Side-chain changes in a nanobody against a DUF5625 family protein

The target is a DUF5625 family protein from an unclassified Methylobacterium: MKRRTLPIYIVLLGALACANAPTNAAEFDSKEVPFQAGIKSSQAEFILDVWNKARHSFYINLYFNAGSRDDPDRNKDRDRVRKIAGHGGYNIITKRRIDNGLTIPVRLTIVRLNGKDDELILDKVYDDPIGDGFTERYYAKLIVRYSLEPGIYKARIEALKDLPSLQTVPVQFDVHVAYDRS

The starting nanobody, numbered sequentially along its chain, is: QVQLQESGGGLVQAGDSLRLSCAASGRGFYIDGMGWFRQAPGKEREFVAASDYENEYADSVKGRFTISRNNAKNTVYLQMNSLKPEDTAVYYCVAVAYRLGGRYTPETAILYWGQGTQVTVSS

Modelled complex:
């Protein structure tokens, strides 16, 4: 057992989101699994059940303390994680380029599952995923947007570099998809 | 809607200091970056300072002005030291806001502007 990451990983696995699926119809298909992004050769994966052709956005989500918005410790942790995640665009106020934060190289592999003859769809290194959006719980780095045809897929991510500053940050490997509502 | 309330402007002499404040409020919004612009008579509105990923300053105020922020109160401050007559302007607060929920991206950002506070620096 390496480091103190096992307790965090076990807690996240024990809280599998599928057991608590929301009652509201979701227009977006999403998956999220724990990922030790700062430990070289660490991997994570999930299964995608694609019903209709859709563009899938693959992310790594860097989580910060989930405390109250008034909590100074939560805000300090958020600011720390924000700097690690960076932003791939321009500051809306100043129009200056924002620093993209920590370079987190990953390999993304997507395989279509066809029973005995799986098909390689994507196998690519992404040297510097770009900060792209956030929520009140995490800052996201976009790996790629990729269109998938209907089918069953396995998506796998691999960390390519030891990154000590990231090892203190809970990370999830994530995908979002928007289906056409017309 | 987000409302911005500026305060702290006034009339001072060259070399004096002032501290501007701007509090942002609005149910249902997350307030992200905040900053200051100014507009002198007969001139275009110009950038002064912003607090976002990093604190950023216009070259004309670097070393004299300091931006700071209280995130819990959604309040930004501008400490203005060594004021010069050239700093005379209406100072406007700006905030980047998002409607709560979902994912916050540049495409969903909304800019809000304050009404401005007058700063006058006499020689």
């Amino acid at each position: 057992m390496k480091r103190r990451t096992l307790p965090i990983y076990i807690v996240l696995l024990g809280a599998l989101a599928c057991a608590n699926a929301p009652t509201n119809a979701a227009e977006f298909d999403s998956k999220e699994v724990p990922f030790q992004a700062g430990i070289k050769s660490s991997q994570a994966e999930f299964i995608l059940d694609v019903w209709n052709k859709a563009r899938h956005s693959f992310y790594i989500n860097l989580y910060f303390n989930a405390g109250s918005r008034d909590d100074p410790d939560r805000n300090k942790d958020r600011d720390r994680v924000r700097k690690i995640a960076g932003h791939g665009g321009y500051n809306i106020i100043t129009k200056r380029r924002i620093d993209n934060g920590l370079t987190i190289p990953v390999r993304l592999t997507i395989v279509r599952l066809n029973g005995k003859d799986d098909e390689l769809i994507l196998d690519k290194v992404y040297d510097d995923p770009i900060g792209d959006g956030f929520t009140e719980r995490y800052y996201a780095k976009l790996i790629v947007r990729y269109s998938l045809e209907p089918g069953i897929y396995k998506a796998r991510i691999e960390a390519l570099k030891d990154l000590p500053s990231l090892q203190t940050v809970p990370v999830q490997f994530d995908v979002h998809v928007a289906y056409d509502r017309s | 809607q987000v409302q911005l309330q500026e305060s702290g402007g006034g009339l001072v002499q060259a070399g004096d200091s002032l501290r501007l404040s701007c509090a942002a409020s609005g149910r249902g919004f997350y307030i992200d970056g905040m900053g200051w612009f100014r507009q002198a008579p007969g001139k275009e509105r110009e950038f002064v300072a912003a607090s976002d990923y990093e604190n950023e300053y216009a070259d004309s105020v670097k070393g004299r002005f300091t931006i700071s922020r209280n995130n819990a109160k959604n309040t930004v401050y501008l400490q203005m030291n060594s004021l010069k007559p050239e700093d005379t302007a209406v100072y406007y607060c700006v905030a980047v806001a998002y409607r709560l929920g979902g994912r916050y991206t540049p495409e969903t950002a909304i800019l809000y502007w304050g009404q401005g506070t007058q700063v006058t620096v006499s020689s």

All structures and binding outcomes described here are computational estimates, and none has been measured.

1. G33I+M34F+L111I brings a large predicted loss relative to the starting design. The original residues, two in CDR1 and one in CDR3, only graze target I93, with L111 also near target I92. The variant cannot be placed reliably on the target. Added bulk in CDR1 may crowd the interface or disturb the fold, but no single change can be blamed.

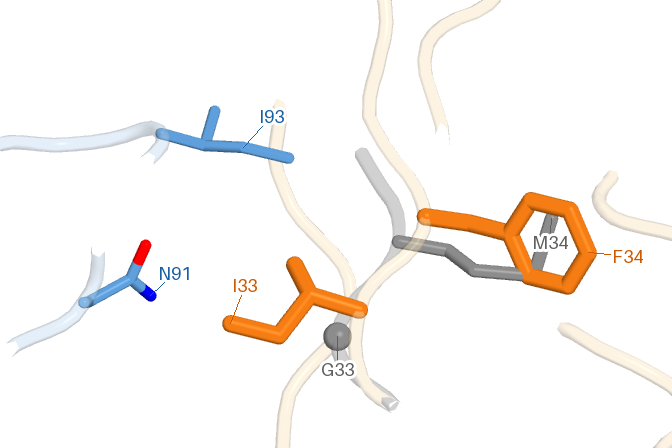
G33I+M34F near target N91 and I93, with old side chains gray, new ones orange and target residues blue. Only one of the repeated predictions is pictured each time, with dashes for its possible hydrogen bonds; the text counts only contacts that most of the models share.

2. D52E, in CDR2, leaves predicted affinity about the same and is not kept. Aspartate forms a salt bridge with target R82 and a hydrogen bond to target N91. The longer glutamate instead lies against target N91, I92 and I93, hydrogen bonding to the backbone of both isoleucines. The two arrangements appear roughly equal in value.

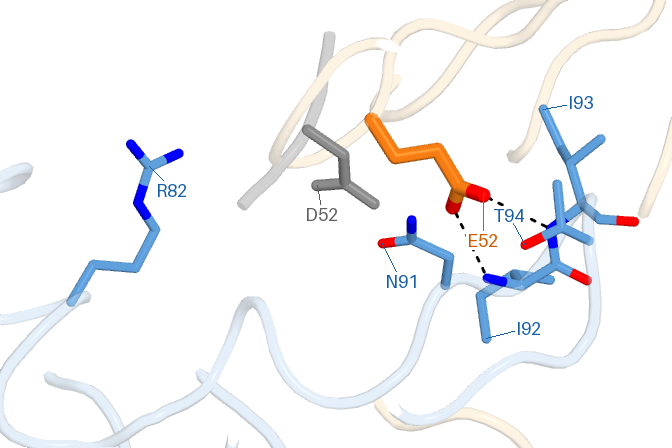
D52E with target R82, N91, I92, I93 and T94.

3. R103S, in CDR3, is expected to hurt greatly. Arginine rests against target Y59 and hydrogen bonds to target Y138, whereas the serine variant has no dependable binding pose. Serine is probably too short to reach this strand surface.

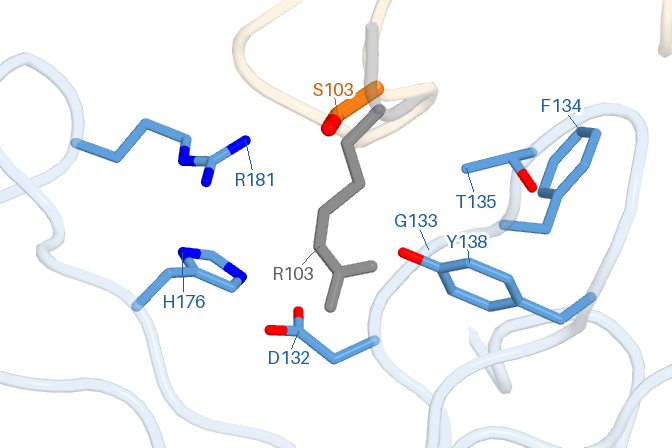
R103S among target residues including D132, F134, Y138 and H176.

4. With V96L, predicted affinity decreases. Both side chains at this CDR3 position touch target I92 and I93, so the extra carbon finds no new partner, while binder E56 loses its salt bridge to target R96. The compact valine may simply fit better.

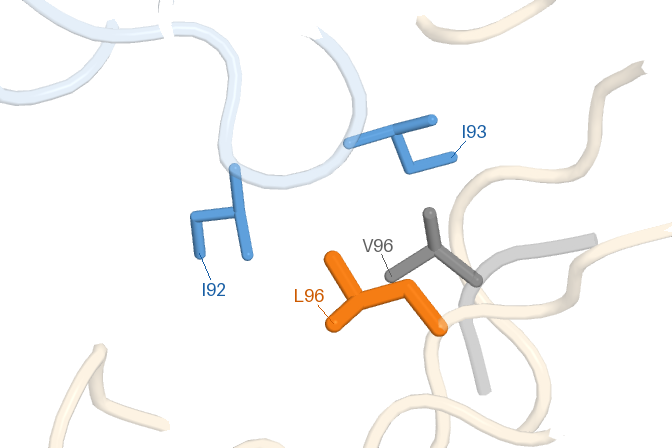
V96L beside target I92 and I93.

5. R103Y yields a predicted gain and becomes the best design so far. In place of arginine's contacts with target Y59 and Y138, tyrosine lies against target G133, F134 and A140 and hydrogen bonds to target D132 and the G133 backbone. A broad ring with a polar tip seems well matched to this mixed surface.

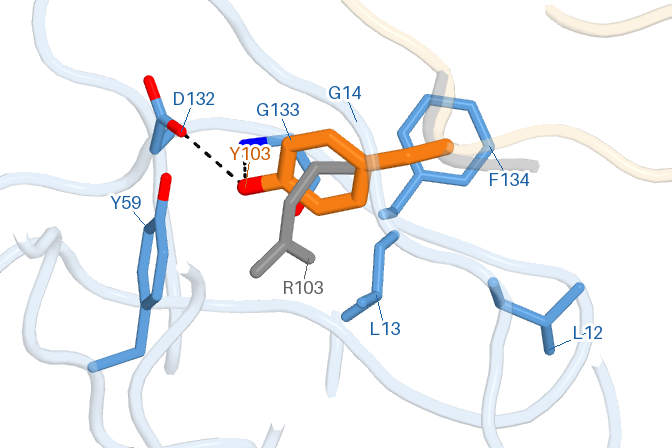
R103Y with target residues including Y59, D132, G133 and F134.

6. Y30N+A50L+Y104D is computed to be strongly unfavorable, and no reliable complex emerges. Y30 had hydrogen bonded to target R78, A50 had touched target I93, and Y104 had covered target F134 to E136. Losing two rings, crowding the isoleucine or placing an acid near target E136 could each contribute.

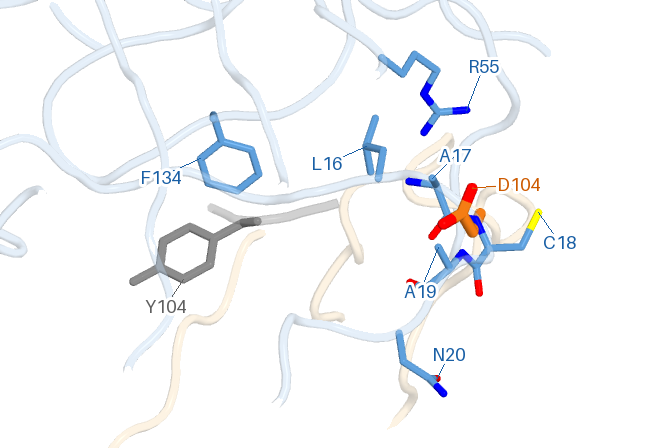
Y104D, with the variant laid onto the earlier design's pose, near target residues including R55 and F134.

7. L111D produces a predicted loss. Leucine's nonpolar contact with target I92 gives way to a salt bridge with target K95. The binder shifts, losing contacts that include the hydrogen bond from its D52 to target N91. The new charge pair apparently does not repay the lost packing and displacement.

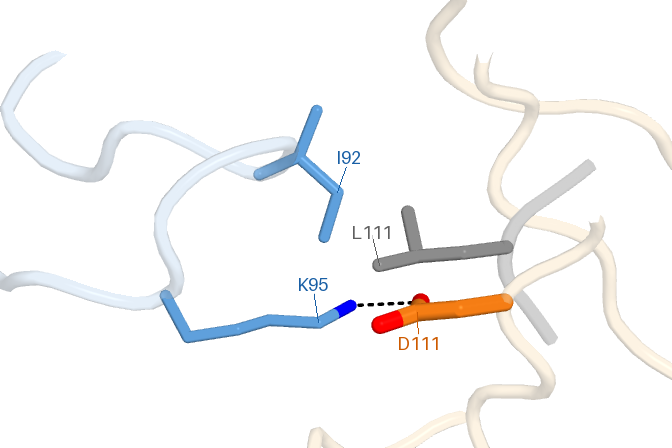
L111D with target I92 and K95.

8. Predicted affinity decreases sharply with Y104P. This CDR3 tyrosine pairs its backbone with that of target F134, lies along target F134 to E136 and hydrogen bonds to the glutamate. Proline lacks both the aromatic ring and a backbone NH, and it constrains the loop, any of which may explain why no convincing pose is found.

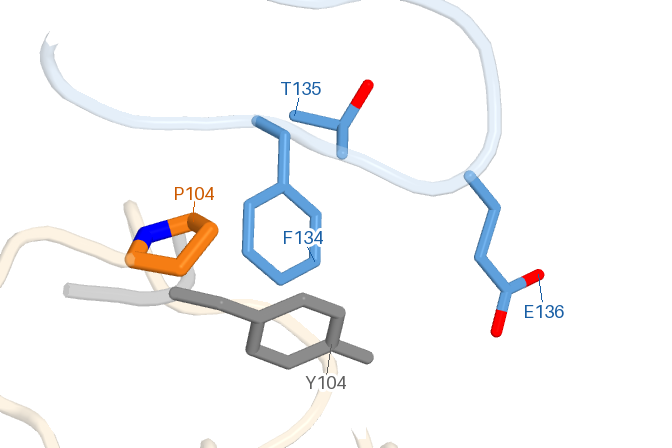
Y104P alongside target F134, T135 and E136.

9. Y98F, in CDR3, is expected to hurt. The ring still meets target F134, and the removed hydroxyl had no identified target partner, so local contacts do not explain the result. The effect may be indirect, since binder D52 and E56 lose their bonds to target N91 and R96, respectively.

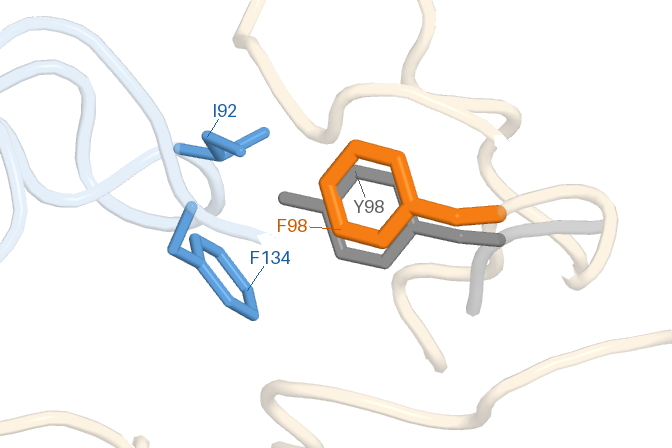
Y98F near target I92 and F134.

10. Y30L+Y98N+A109I gives a large predicted loss. L30 lacks tyrosine's hydrogen bond to target R78 and its contact with target F134, although N98 and I109 both touch that phenylalanine. The binder also moves, breaking the salt bridge between its D32 and target R82. Weaker CDR1 anchoring is plausible, but the changes are not separated.

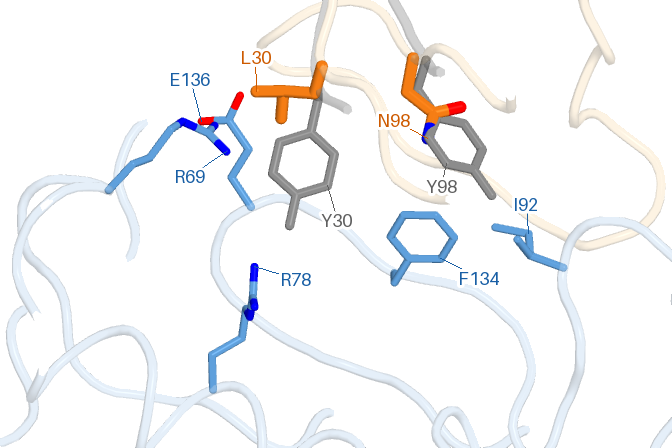
Y30L+Y98N with target R69, R78, I92, F134 and E136.

11. L100R is computed to be favorable and joins R103Y in the best design so far. Leucine at this CDR3 position only brushes target E136, whereas arginine forms a salt bridge with it. Complementing the charge appears to outweigh the loss of contacts elsewhere with target R69 and D70.

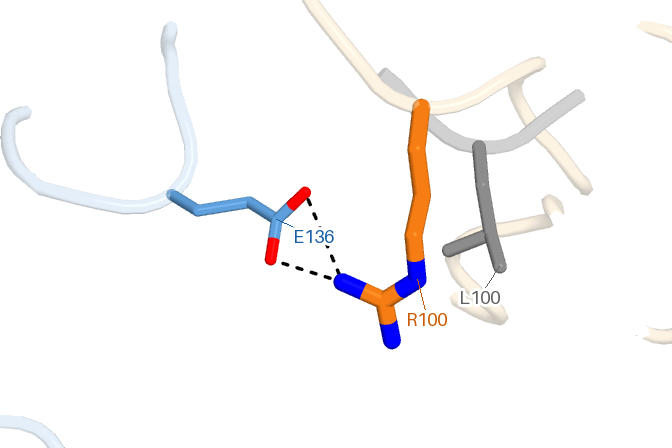
L100R beside target E136.

12. N55D is predicted to be neutral and is not carried forward. Neither residue at this CDR2 position contacts the target consistently, so the added charge has no evident partner.

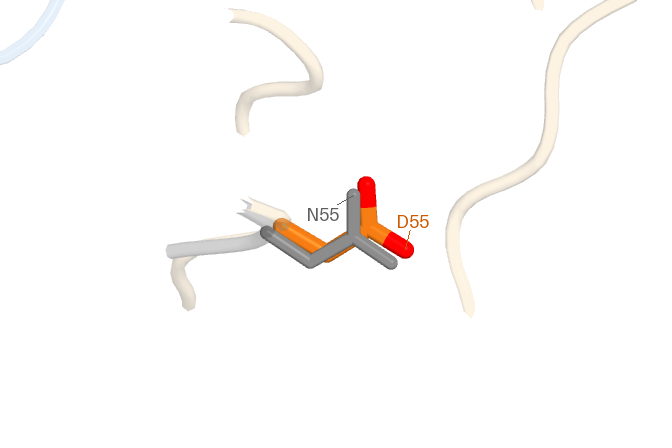
N55D, with no target residue close enough to be drawn.

13. With Y103T, predicted affinity decreases steeply. In the best design so far, tyrosine touches target Y59, G133, F134, A140 and H176 and hydrogen bonds to target D132 and G133. Threonine merely skims target F134 and T135, and the binder shifts. As with serine, a short hydroxyl-bearing side chain seems unable to span the site.

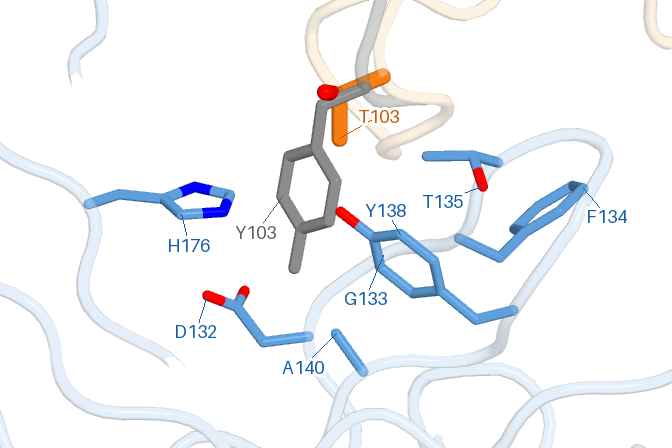
Y103T among target residues including D132, G133, F134 and A140.

14. T108P is expected to hurt severely, leaving no trustworthy pose. T108 has no persistent target contact, so lost interactions do not account for this. Proline may distort the CDR3 conformation that presents binder Y103 and Y104.

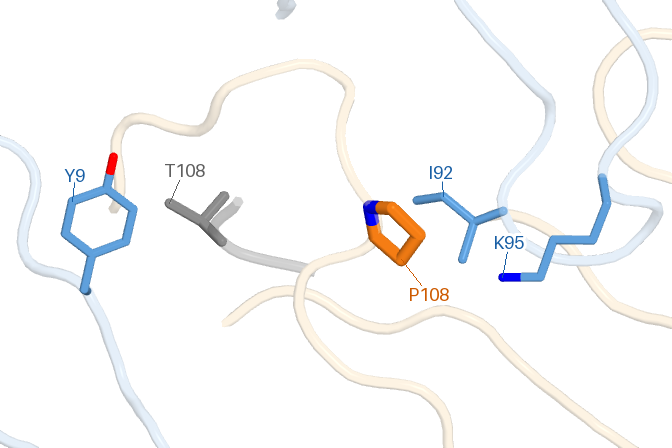
T108P, with the variant laid onto the earlier design's pose, near target Y9, I92 and K95.

15. Y103R+Y104L+E107D leads to a large predicted loss, with no reliable placement. Both tyrosines that grip the target around F134 are replaced, while E107 had no stable target partner. Because R103 supports a pose in the starting design, losing Y104 is a likely contributor, though this variant does not isolate it.

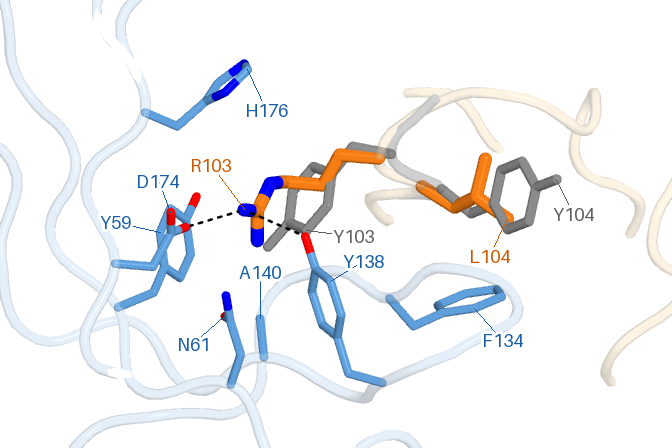
Y103R+Y104L with target residues including Y59, F134, Y138 and H176.

16. With F29Y+D52E+E54D, predicted affinity increases, and all three changes enter the best design so far. Position 29 still makes no lasting target contact. E52 trades aspartate's salt bridge with target R82 for a hydrogen bond from its own backbone, and also bonds to the backbone of target I92, I93 and T94. D54 forms a salt bridge with target K83, which E54 hardly touched. D52E alone was neutral in an earlier background, so the gain may depend on the other changes or on their combination.

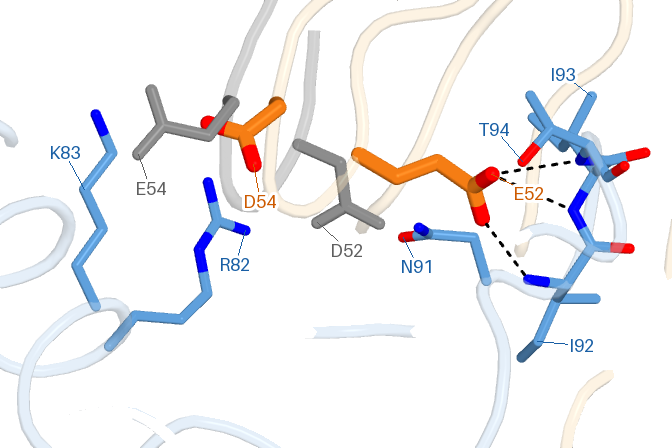
D52E+E54D with target R82, K83 and N91 to T94.

17. E52P is computed to be highly unfavorable. Proline keeps none of glutamate's contacts with target R82 or the N91 to T94 loop. Neighboring binder Y53 and D54 also lose their bonds to target N91 and K83, suggesting a wider disturbance of CDR2.

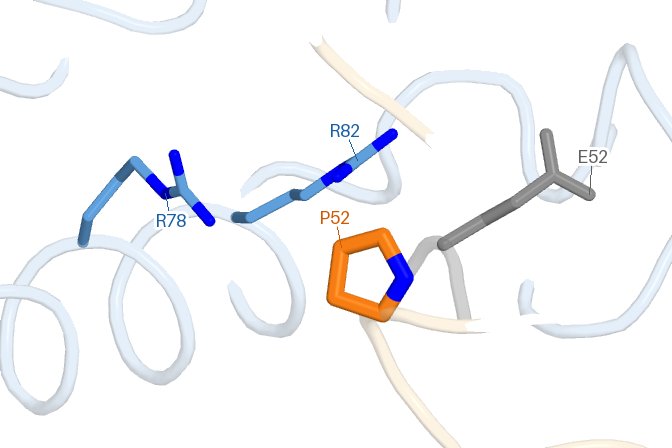
E52P, with the old binder laid onto the new pose, near target R78 and R82.

18. Y53F+Y103F+E107P results in a large predicted loss. F53 retains most of its packing but loses target G86 and its backbone hydrogen bond to target N91. F103 touches a wider surface yet cannot hydrogen bond to target D132 or G133. P107 makes no regular contact but could strain CDR3. Broader packing does not rescue this combination, and each change's share remains unknown.

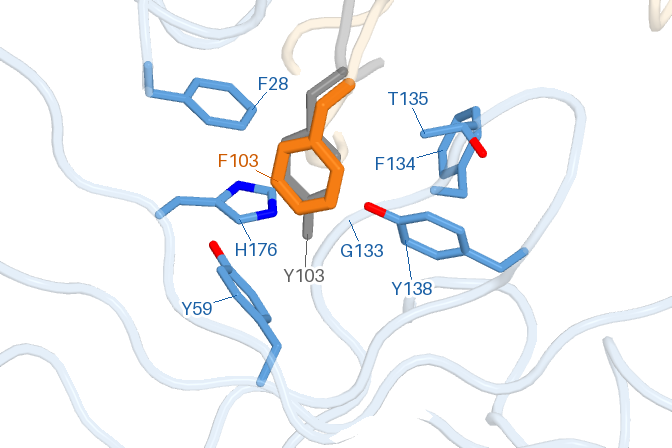
Y103F among target residues including Y59, G133, F134 and Y138.

The best design overall is variant 16, which carries F29Y+D52E+E54D+L100R+R103Y and shows a large predicted gain over the start, with a confidently modelled interface: QVQLQESGGGLVQAGDSLRLSCAASGRGYYIDGMGWFRQAPGKEREFVAASEYDNEYADSVKGRFTISRNNAKNTVYLQMNSLKPEDTAVYYCVAVAYRRGGYYTPETAILYWGQGTQVTVSS

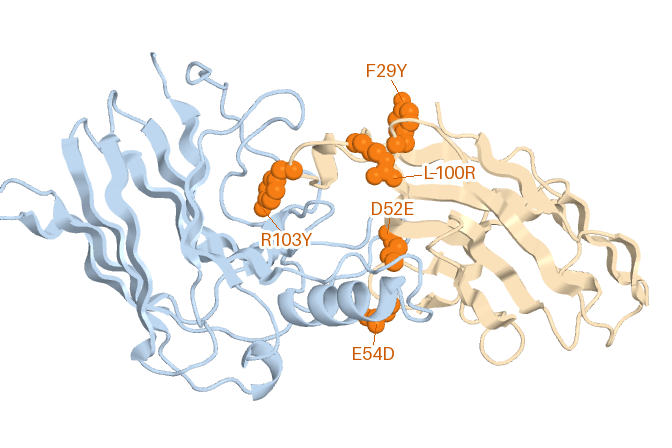
The final complex, with the target pale blue, the binder pale orange and side chains that differ from the start as orange spheres.

The predictions favor a binder that engages three parts of this target. Along target D132 to E136, they favor tyrosines at binder positions 98, 103 and 104, and arginine at 100 opposite target E136. Position 103 offers the clearest evidence: tyrosine outperforms arginine, while serine and threonine fare far worse. Around target N91 to T94, the preferred design supplies nonpolar packing from F37, F47, V96 and L111, with E52 bonding to the target backbone. Facing the basic target residues R78, R82, K83 and R96, it places Y30, D32, D54 and E56, respectively, although none of these is tested alone.

The predictions argue against proline at binder positions 52, 104 and 108, leucine at 96, phenylalanine at 98 and aspartate at 111. An added charge is expected to help where it finds a partner, as at 100, but not where it has none or displaces useful nonpolar packing.